# Substitutions in a minibinder directed at MJ1213

The binder covered a surface of MJ1213, an uncharacterized protein from Methanocaldococcus jannaschii, where largely hydrophobic helical faces lie beside a short strand and a loop rich in lysine and arginine.

Target sequence: MKDRKILNEILSNTINELNLNDKKANIKIKIKPLKRKIASISLTNKTIYINKNILPYLSDEEIRFILAHELLHLKYGKYHINEFEEELLFLFPNKEAILINLINKLHQKK

Starting minibinder, 93 residues: SPREYLRGMSPRELLRELLDFLLYLMSGSEPDDDDGLSDEAIEFLKELILRLVKFGMEEIPEKIIQIFQRYRPRAYRRFRRRYPFVRRFEERQ

Folding the sequences together gives this model.
């Protein structure tokens, strides 16, 4: 299982990369069993929920990608608008490979 | 229409669209309601799968179908009822 210190470090670095440091709301990570999602963000609670059942199989890069994806919803809202997609691809030019690896892990998990 | 939007796309472009659809399905801030997928979204997924299969690319579509079935079973039942051909990609018992 990933150390909570590592998760918070990845989160802090990702917030910096997305220029979200000056937001007054602190963003928290909560690990819980999610039925239908890899992760989700509550904009009301300023909390990212990570699926407890999937987390042990994720690499640090995949966690960084998932956190960045959820944080972009905070920046741009719930829709994947052009600016959302452009910023995600800038940070992750290997997005296709990351998504393929995630598919394989989700597919293998029972 | 999904057919017109996807016309002429290369296998790589189709794969990218399918991977983006997975992100839509599996992440984000929306409440997870199995009835939340529109008819247009379901048709879009069907067209992506058919075109990738036409190019002989079945591995990712098969995994997507099995992920869809596992994580969104009510939406998947509606999808399968409309497009029964996807049953060949389902996880074997």
């Amino acid at each position: 299982m990933k150390d909570r210190k590592i998760l918070n470090e990845i989160l802090s670095n990702t917030i910096n990369e997305l220029n979200l440091n000056d937001k007054k709301a602190n963003i928290k990570i909560k690990i819980k069993p999610l039925k239908r999602k890899i992760a989700s963000i509550s904009l009301t609670n300023k909390t990212i929920y990570i699926n407890k059942n999937i987390l042990p199989y994720l690499s640090d890069e995949e966690i960084r990608f998932i956190l960045a994806h959820e944080l972009l919803h905070l920046k741009y809202g719930k829709y994947h608008i052009n600016e959302f997609e452009e910023e995600l691809l800038f940070l992750f030019p290997n997005k296709e490979a990351i998504l393929i690896n995630l598919i394989n892990k989700l597919h293998q998990k029972k | 229409s999904p057919r017109e939007y996807l016309r002429g796309m290369s296998p790589r472009e189709l794969l990218r669209e399918l991977l983006d659809f997975l992100l839509y399905l599996m992440s984000g801030s929306e409440p997870d309601d199995d009835d939340g997928l529109s008819d247009e979204a379901i048709e879009f997924l069907k067209e992506l799968i058919l075109r990738l299969v036409k190019f002989g690319m079945e591995e990712i579509p098969e995994k997507i179908i099995q992920i869809f079935q596992r994580y969104r079973p009510r939406a998947y039942r509606r999808f399968r009822r409309r497009y029964p051909f996807v049953r060949r990609f389902e996880e074997r018992q």

In the starting model, L19, L22 and L23 of binder helix 2 lay against a patch that included target F65, L99, I100 and I103. The following binder loop ran past target R36 and K37, while helix 4 covered target I103, L106 and H107. All structures and binding effects were computed rather than measured, and may be mistaken. Below, residues belong to the binder unless assigned to the target.

## Round 1: K46E

K46, in helix 3, had no stable contact with the target. The K46E substitution was predicted to boost affinity and was carried forward. E46 also lay outside the interface, so direct contacts did not explain the gain, although extra negative charge may have suited the lysine-rich target.

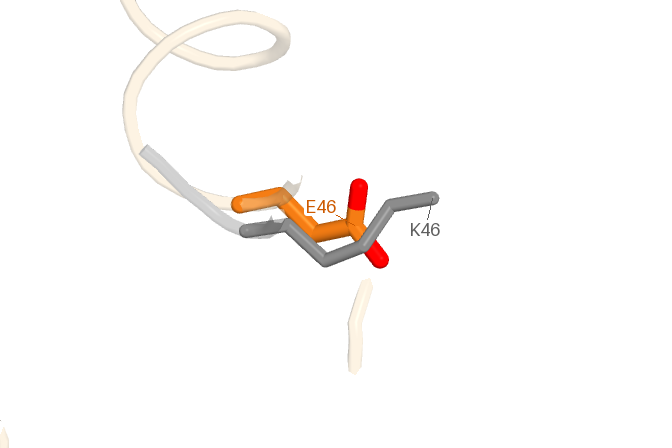
K46E, with the old side chain in gray and the new in orange; target residues, blue in other close-ups, are too distant to appear. Each close-up shows one of several predicted models, with close polar atoms joined by dashes; the text follows the consensus of the predictions, so the two can differ.

## Round 2: S29P+E30A

In the loop after helix 2, the S29 backbone hydrogen-bonded to target K37, and E30 to target S42. The binder with S29P+E30A was expected to bind far more avidly than the current lead and replaced it. P29 nestled against target I41, H73 and K78, while the G28 and A30 backbones took over bonding to target K37. Proline plausibly added nonpolar contact and stiffened the loop, but this round did not separate the two substitutions.

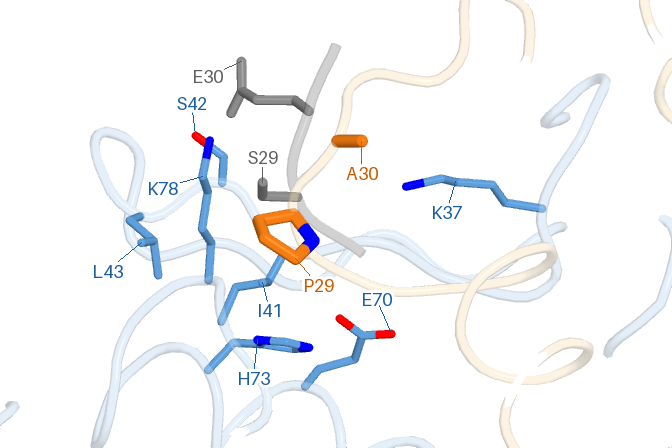
S29P+E30A with target K37, I41, S42, H73 and K78.

## Round 3: D32E

D32, in the same loop, touched target L34 and K35 and hydrogen-bonded to the backbone of target K35 and R36. In the prediction, the D32E variant looked like a worse binder than the current lead, and it was set aside. E32 held no lasting contact. Its charge was unchanged, so the extra length may have fitted poorly in this version of the binder.

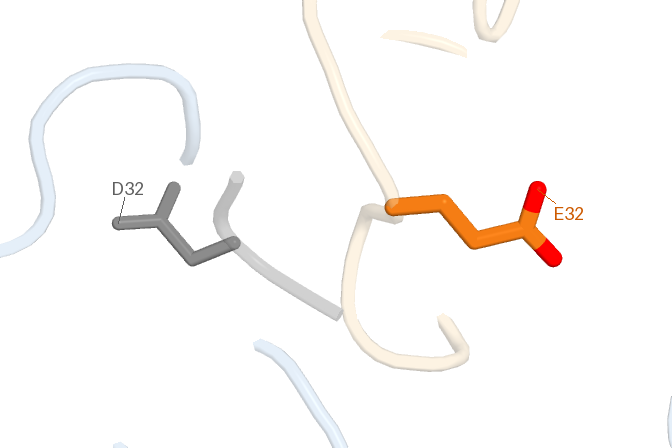
D32E, with the old binder laid onto the new pose and no target residue near enough to draw.

## Round 4: R70K

R70, in helix 4, hydrogen-bonded to the backbone of target L106, H107 and K109. The R70K substitution left predicted affinity about the same and was not adopted. K70 kept only the bond to target K109, whose like charge lay nearby, suggesting that arginine's additional bonds contributed little.

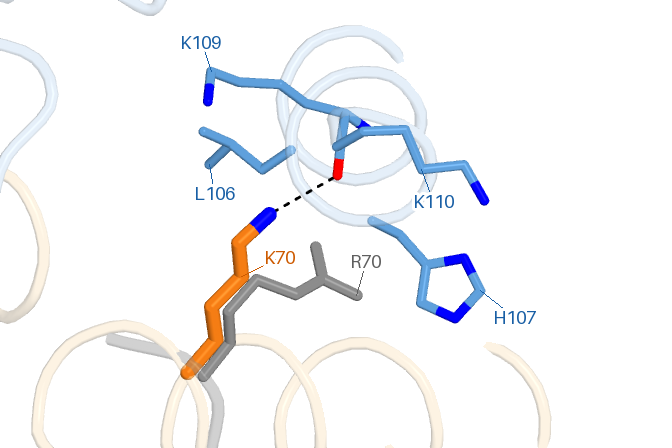
R70K with target L106, H107, K109 and K110.

## Round 5: S27T

S27, just after helix 2, hydrogen-bonded to target H69 and, through its backbone, to target K37. The binder with S27T was predicted to bind more avidly than the current lead and took its place. T27 made the same bonds, leaving the gain unexplained by contacts. Its branched side chain may have steadied the loop.

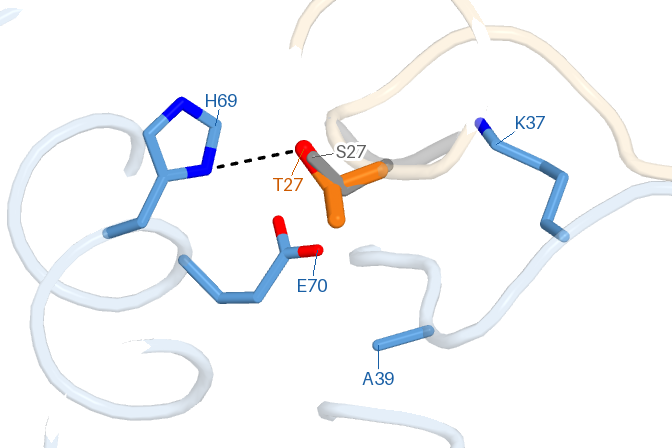
S27T with target K37, A39, H69 and E70.

## Round 6: R12K+I67E+R70K

R12 of helix 2 formed a salt bridge with target E96. In helix 4, I67 rested on target I103, L106 and H107, and R70 bonded to the backbone of target L106. As modelled, this variant looked like a far worse binder than the current lead and was discarded.

K12 only grazed target E96, and K70 lay near the like charge of target K110. E67 bonded to target H107 and K110 but no longer reached target I103 or L106. Lost hydrophobic packing was a plausible cause, though I67E was not tested alone.

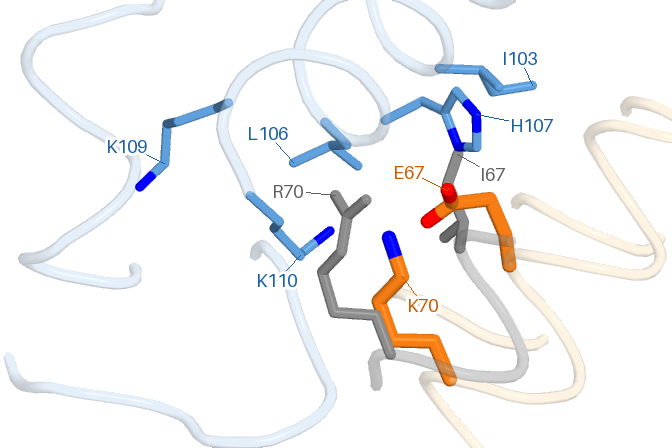
I67E+R70K with target I103, L106, H107, K109 and K110.

## Round 7: P29E+I67F

Loop residue P29 sat against target I41, L43, H73 and K78, and I67 of helix 4 against target I103, L106 and H107. The P29E+I67F pair was computed to compromise affinity severely and was dropped. The binder could not be placed reliably on the target, so no contacts were available to explain the loss.

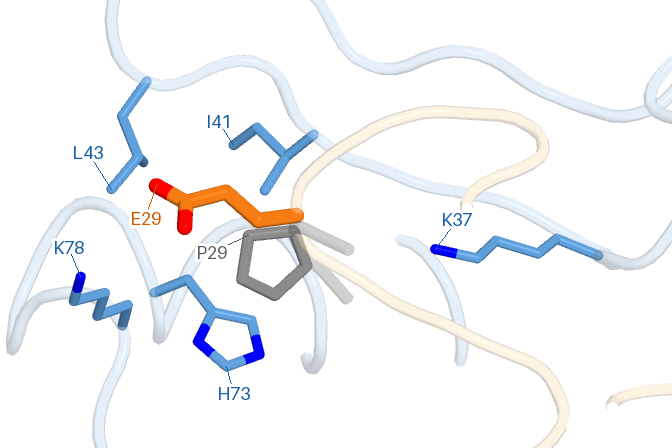
P29E with target K37, I41, L43, H73 and K78.

## Round 8: R70K

In the lead that now carried T27, R70 hydrogen-bonded to the backbone of target L106. The binder with R70K was expected to bind about as avidly as the current lead, which was retained. K70 bonded to the backbone of target K109 and touched target K110. This pointed to R12K, I67E or the combination as the source of the loss in round 6.

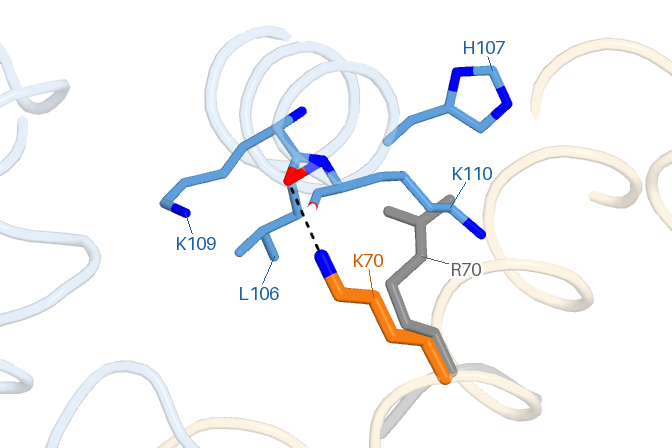
R70K beside target L106, H107, K109 and K110.

## Round 9: L22W+Y24F+Y71V

In helix 2, L22 touched target I103 and Y24 had no persistent partner; Y71 of helix 4 leaned on target R36. The modelled variant looked like a better binder than the current lead, and all three substitutions were kept. W22 spanned target I38, L99, L102 and I103, while F24 remained unengaged. V71 still touched target R36 and added a hydrogen bond to it from its own backbone. The large indole may have filled the hydrophobic patch more completely, but its contribution was not isolated.

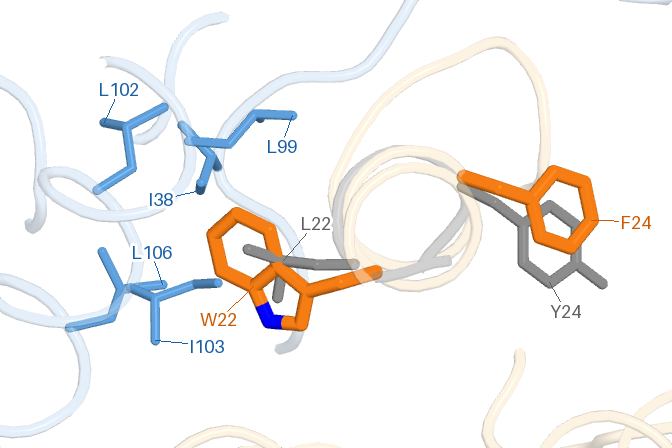
L22W+Y24F with target I38, L99, L102, I103 and L106.

## Round 10: R3E+K63E+I67E

R3 of helix 1 had no stable target contact. In helix 4, K63 touched target I103 and H107 and hydrogen-bonded to target N104, while I67 covered target I103, L106 and H107. These substitutions sharply compromised predicted affinity and were rejected. None of the glutamates engaged the target. As in round 6, a carboxylate was probably a poor replacement for nonpolar contact along this target helix.

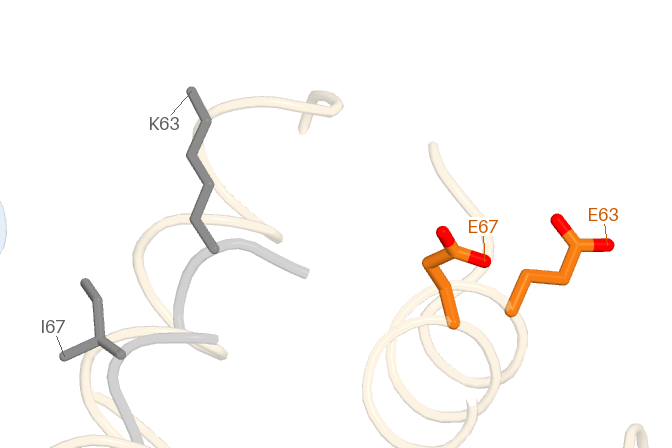
K63E+I67E, with the old binder laid onto the new pose and no target residue near enough to draw.

## Round 11: D32W+D34Y+R72E

Among these loop residues, D32 contacted target L34 through K37 and hydrogen-bonded to that stretch of backbone, whereas D34 and R72 only brushed target R36. The triple variant was predicted to bind far less avidly than the current lead and was not kept. W32 lay against target K78 and Y79, the W32 and Y34 backbones bonded to target K37 and R36 respectively, and E72 had no steady partner. Backbone bonds from M26, T27 and G28 were lost, suggesting that the bulky rings may have rearranged the loop.

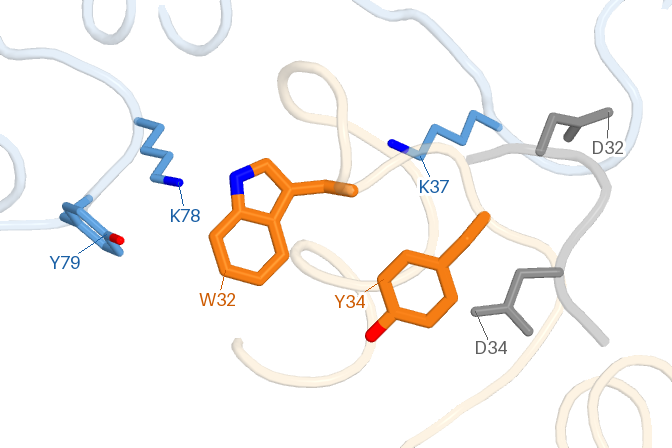
D32W+D34Y with target K37, K78 and Y79, the old binder laid onto the new pose.

## Round 12: W22F+L23W+Q66R

In helix 2, W22 covered target I38, L99, L102 and I103, and L23 met target F65, H69 and L99. Q66 of helix 4 hydrogen-bonded to target H107. By computation, the variant looked like a worse binder than the current lead, which stood.

F22 touched target L99, I103 and L106, while W23 reached target I38, I66 and L102 as well as leucine's former partners. W23 also hydrogen-bonded to target H69 as T27 lost that bond, and R66 touched target H107 without bonding. The larger residue at position 23 may have displaced existing interactions more than it added to them.

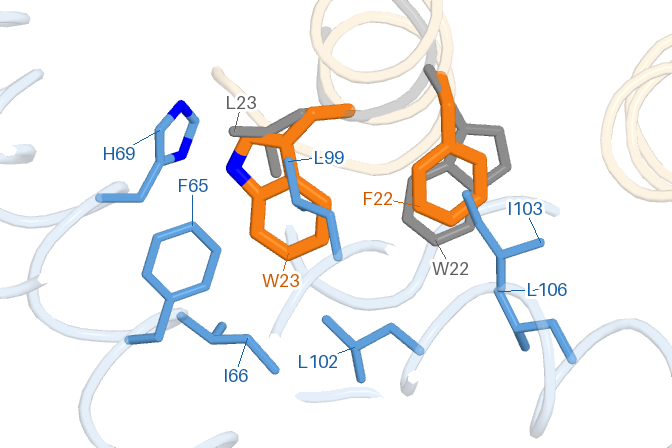
W22F+L23W with target F65, I66, H69, L99, L102, I103 and L106.

## Round 13: D32E

In the lead that now carried W22, D32 lay along target L34 through K37, bonding to that loop's backbone. Here the D32E substitution was predicted to leave affinity about unchanged, and it was not adopted. E32 scarcely reached target R36, but D34 gained a salt bridge to that arginine and R72 settled against it. This compensation might explain the difference from round 3.

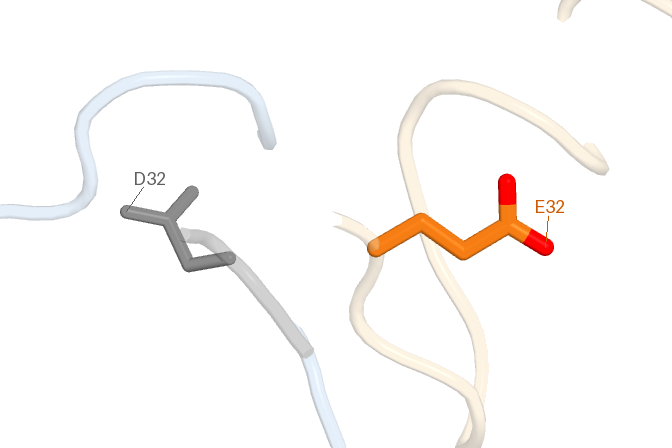
D32E, with the old binder superposed on the new pose and no target residue close enough to show.

## Round 14: P29S

The P29 ring rested on target I41, L43, H73 and K78. The binder with P29S was expected to bind less avidly than the current lead, so proline stayed. S29 made only glancing contact with target K37 and I41, and neighbouring M26 and T27 lost hydrogen bonds. This reversion isolated a benefit of proline, probably from both packing and loop rigidity.

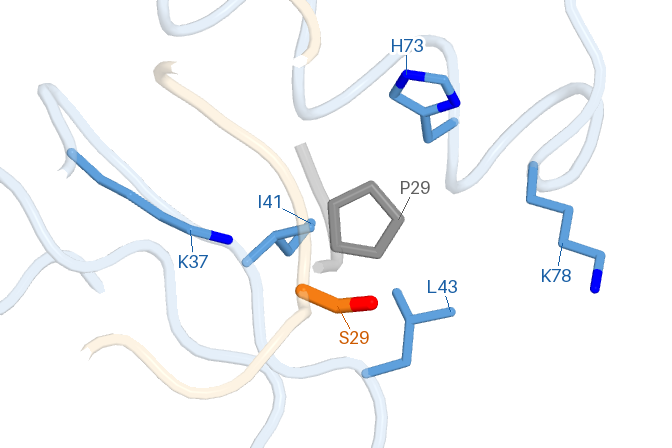
P29S with target K37, I41, L43, H73 and K78.

## Round 15: P29M+E91W

P29 contacted target I41, L43, H73 and K78, while E91, in the C-terminal tail, had no stable partner. The P29M+E91W pair compromised predicted affinity and was set aside. M29 kept proline's partners except target I41, W91 touched target H107, and M26 and G28 lost backbone bonds. Flexible methionine may have failed to hold the loop's shape, although an effect of E91W could not be excluded.

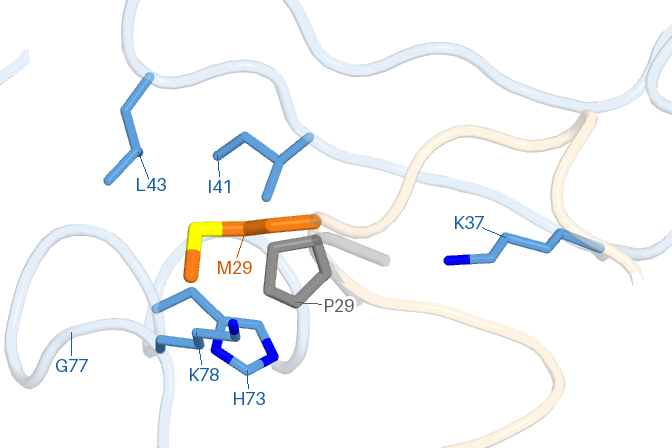
P29M with target K37, I41, L43, H73, G77 and K78.

## Accumulated substitutions: L22W+Y24F+S27T+S29P+E30A+K46E+Y71V

The best design overall emerged in round 9. It was predicted to bind far better than the starting minibinder, and its interface was modelled with confidence.

Final sequence: SPREYLRGMSPRELLRELLDFWLFLMTGPAPDDDDGLSDEAIEFLEELILRLVKFGMEEIPEKIIQIFQRVRPRAYRRFRRRYPFVRRFEERQ

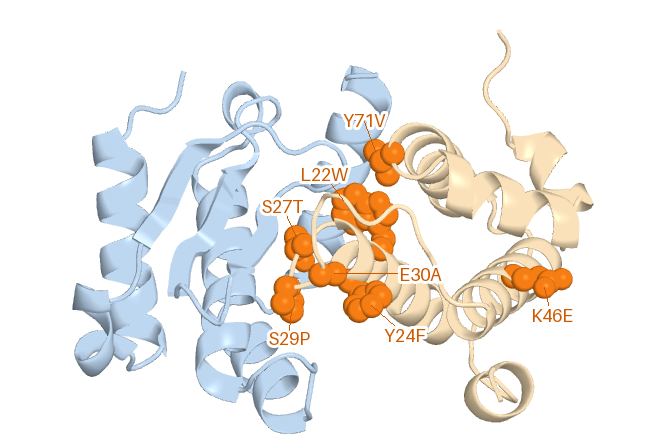
The final complex, with the target in pale blue, the binder in pale orange and side chains differing from the start as orange spheres.

## What this target wants from a binder

The predictions favored hydrophobic side chains over the target's helices: L19, W22 and L23 from helix 2, and I64 and I67 from helix 4, flanked by polar contacts from D20, K63 and Q66. They also favored a loop whose backbone, from M26 to A30, hydrogen-bonded along target K37 through I41, with threonine at position 27 and proline at 29. Aspartate was the safest residue at position 32, where glutamate was tolerated in only one of two backgrounds. Position 70 accepted arginine or lysine, and glutamate was preferred to lysine at position 46, outside the interface.

The predictions argued against replacing P29. On the weaker evidence of combined substitutions, they also argued against glutamate at positions 63 and 67, bulky aromatics at 32 and 34, and moving the tryptophan from position 22 to 23.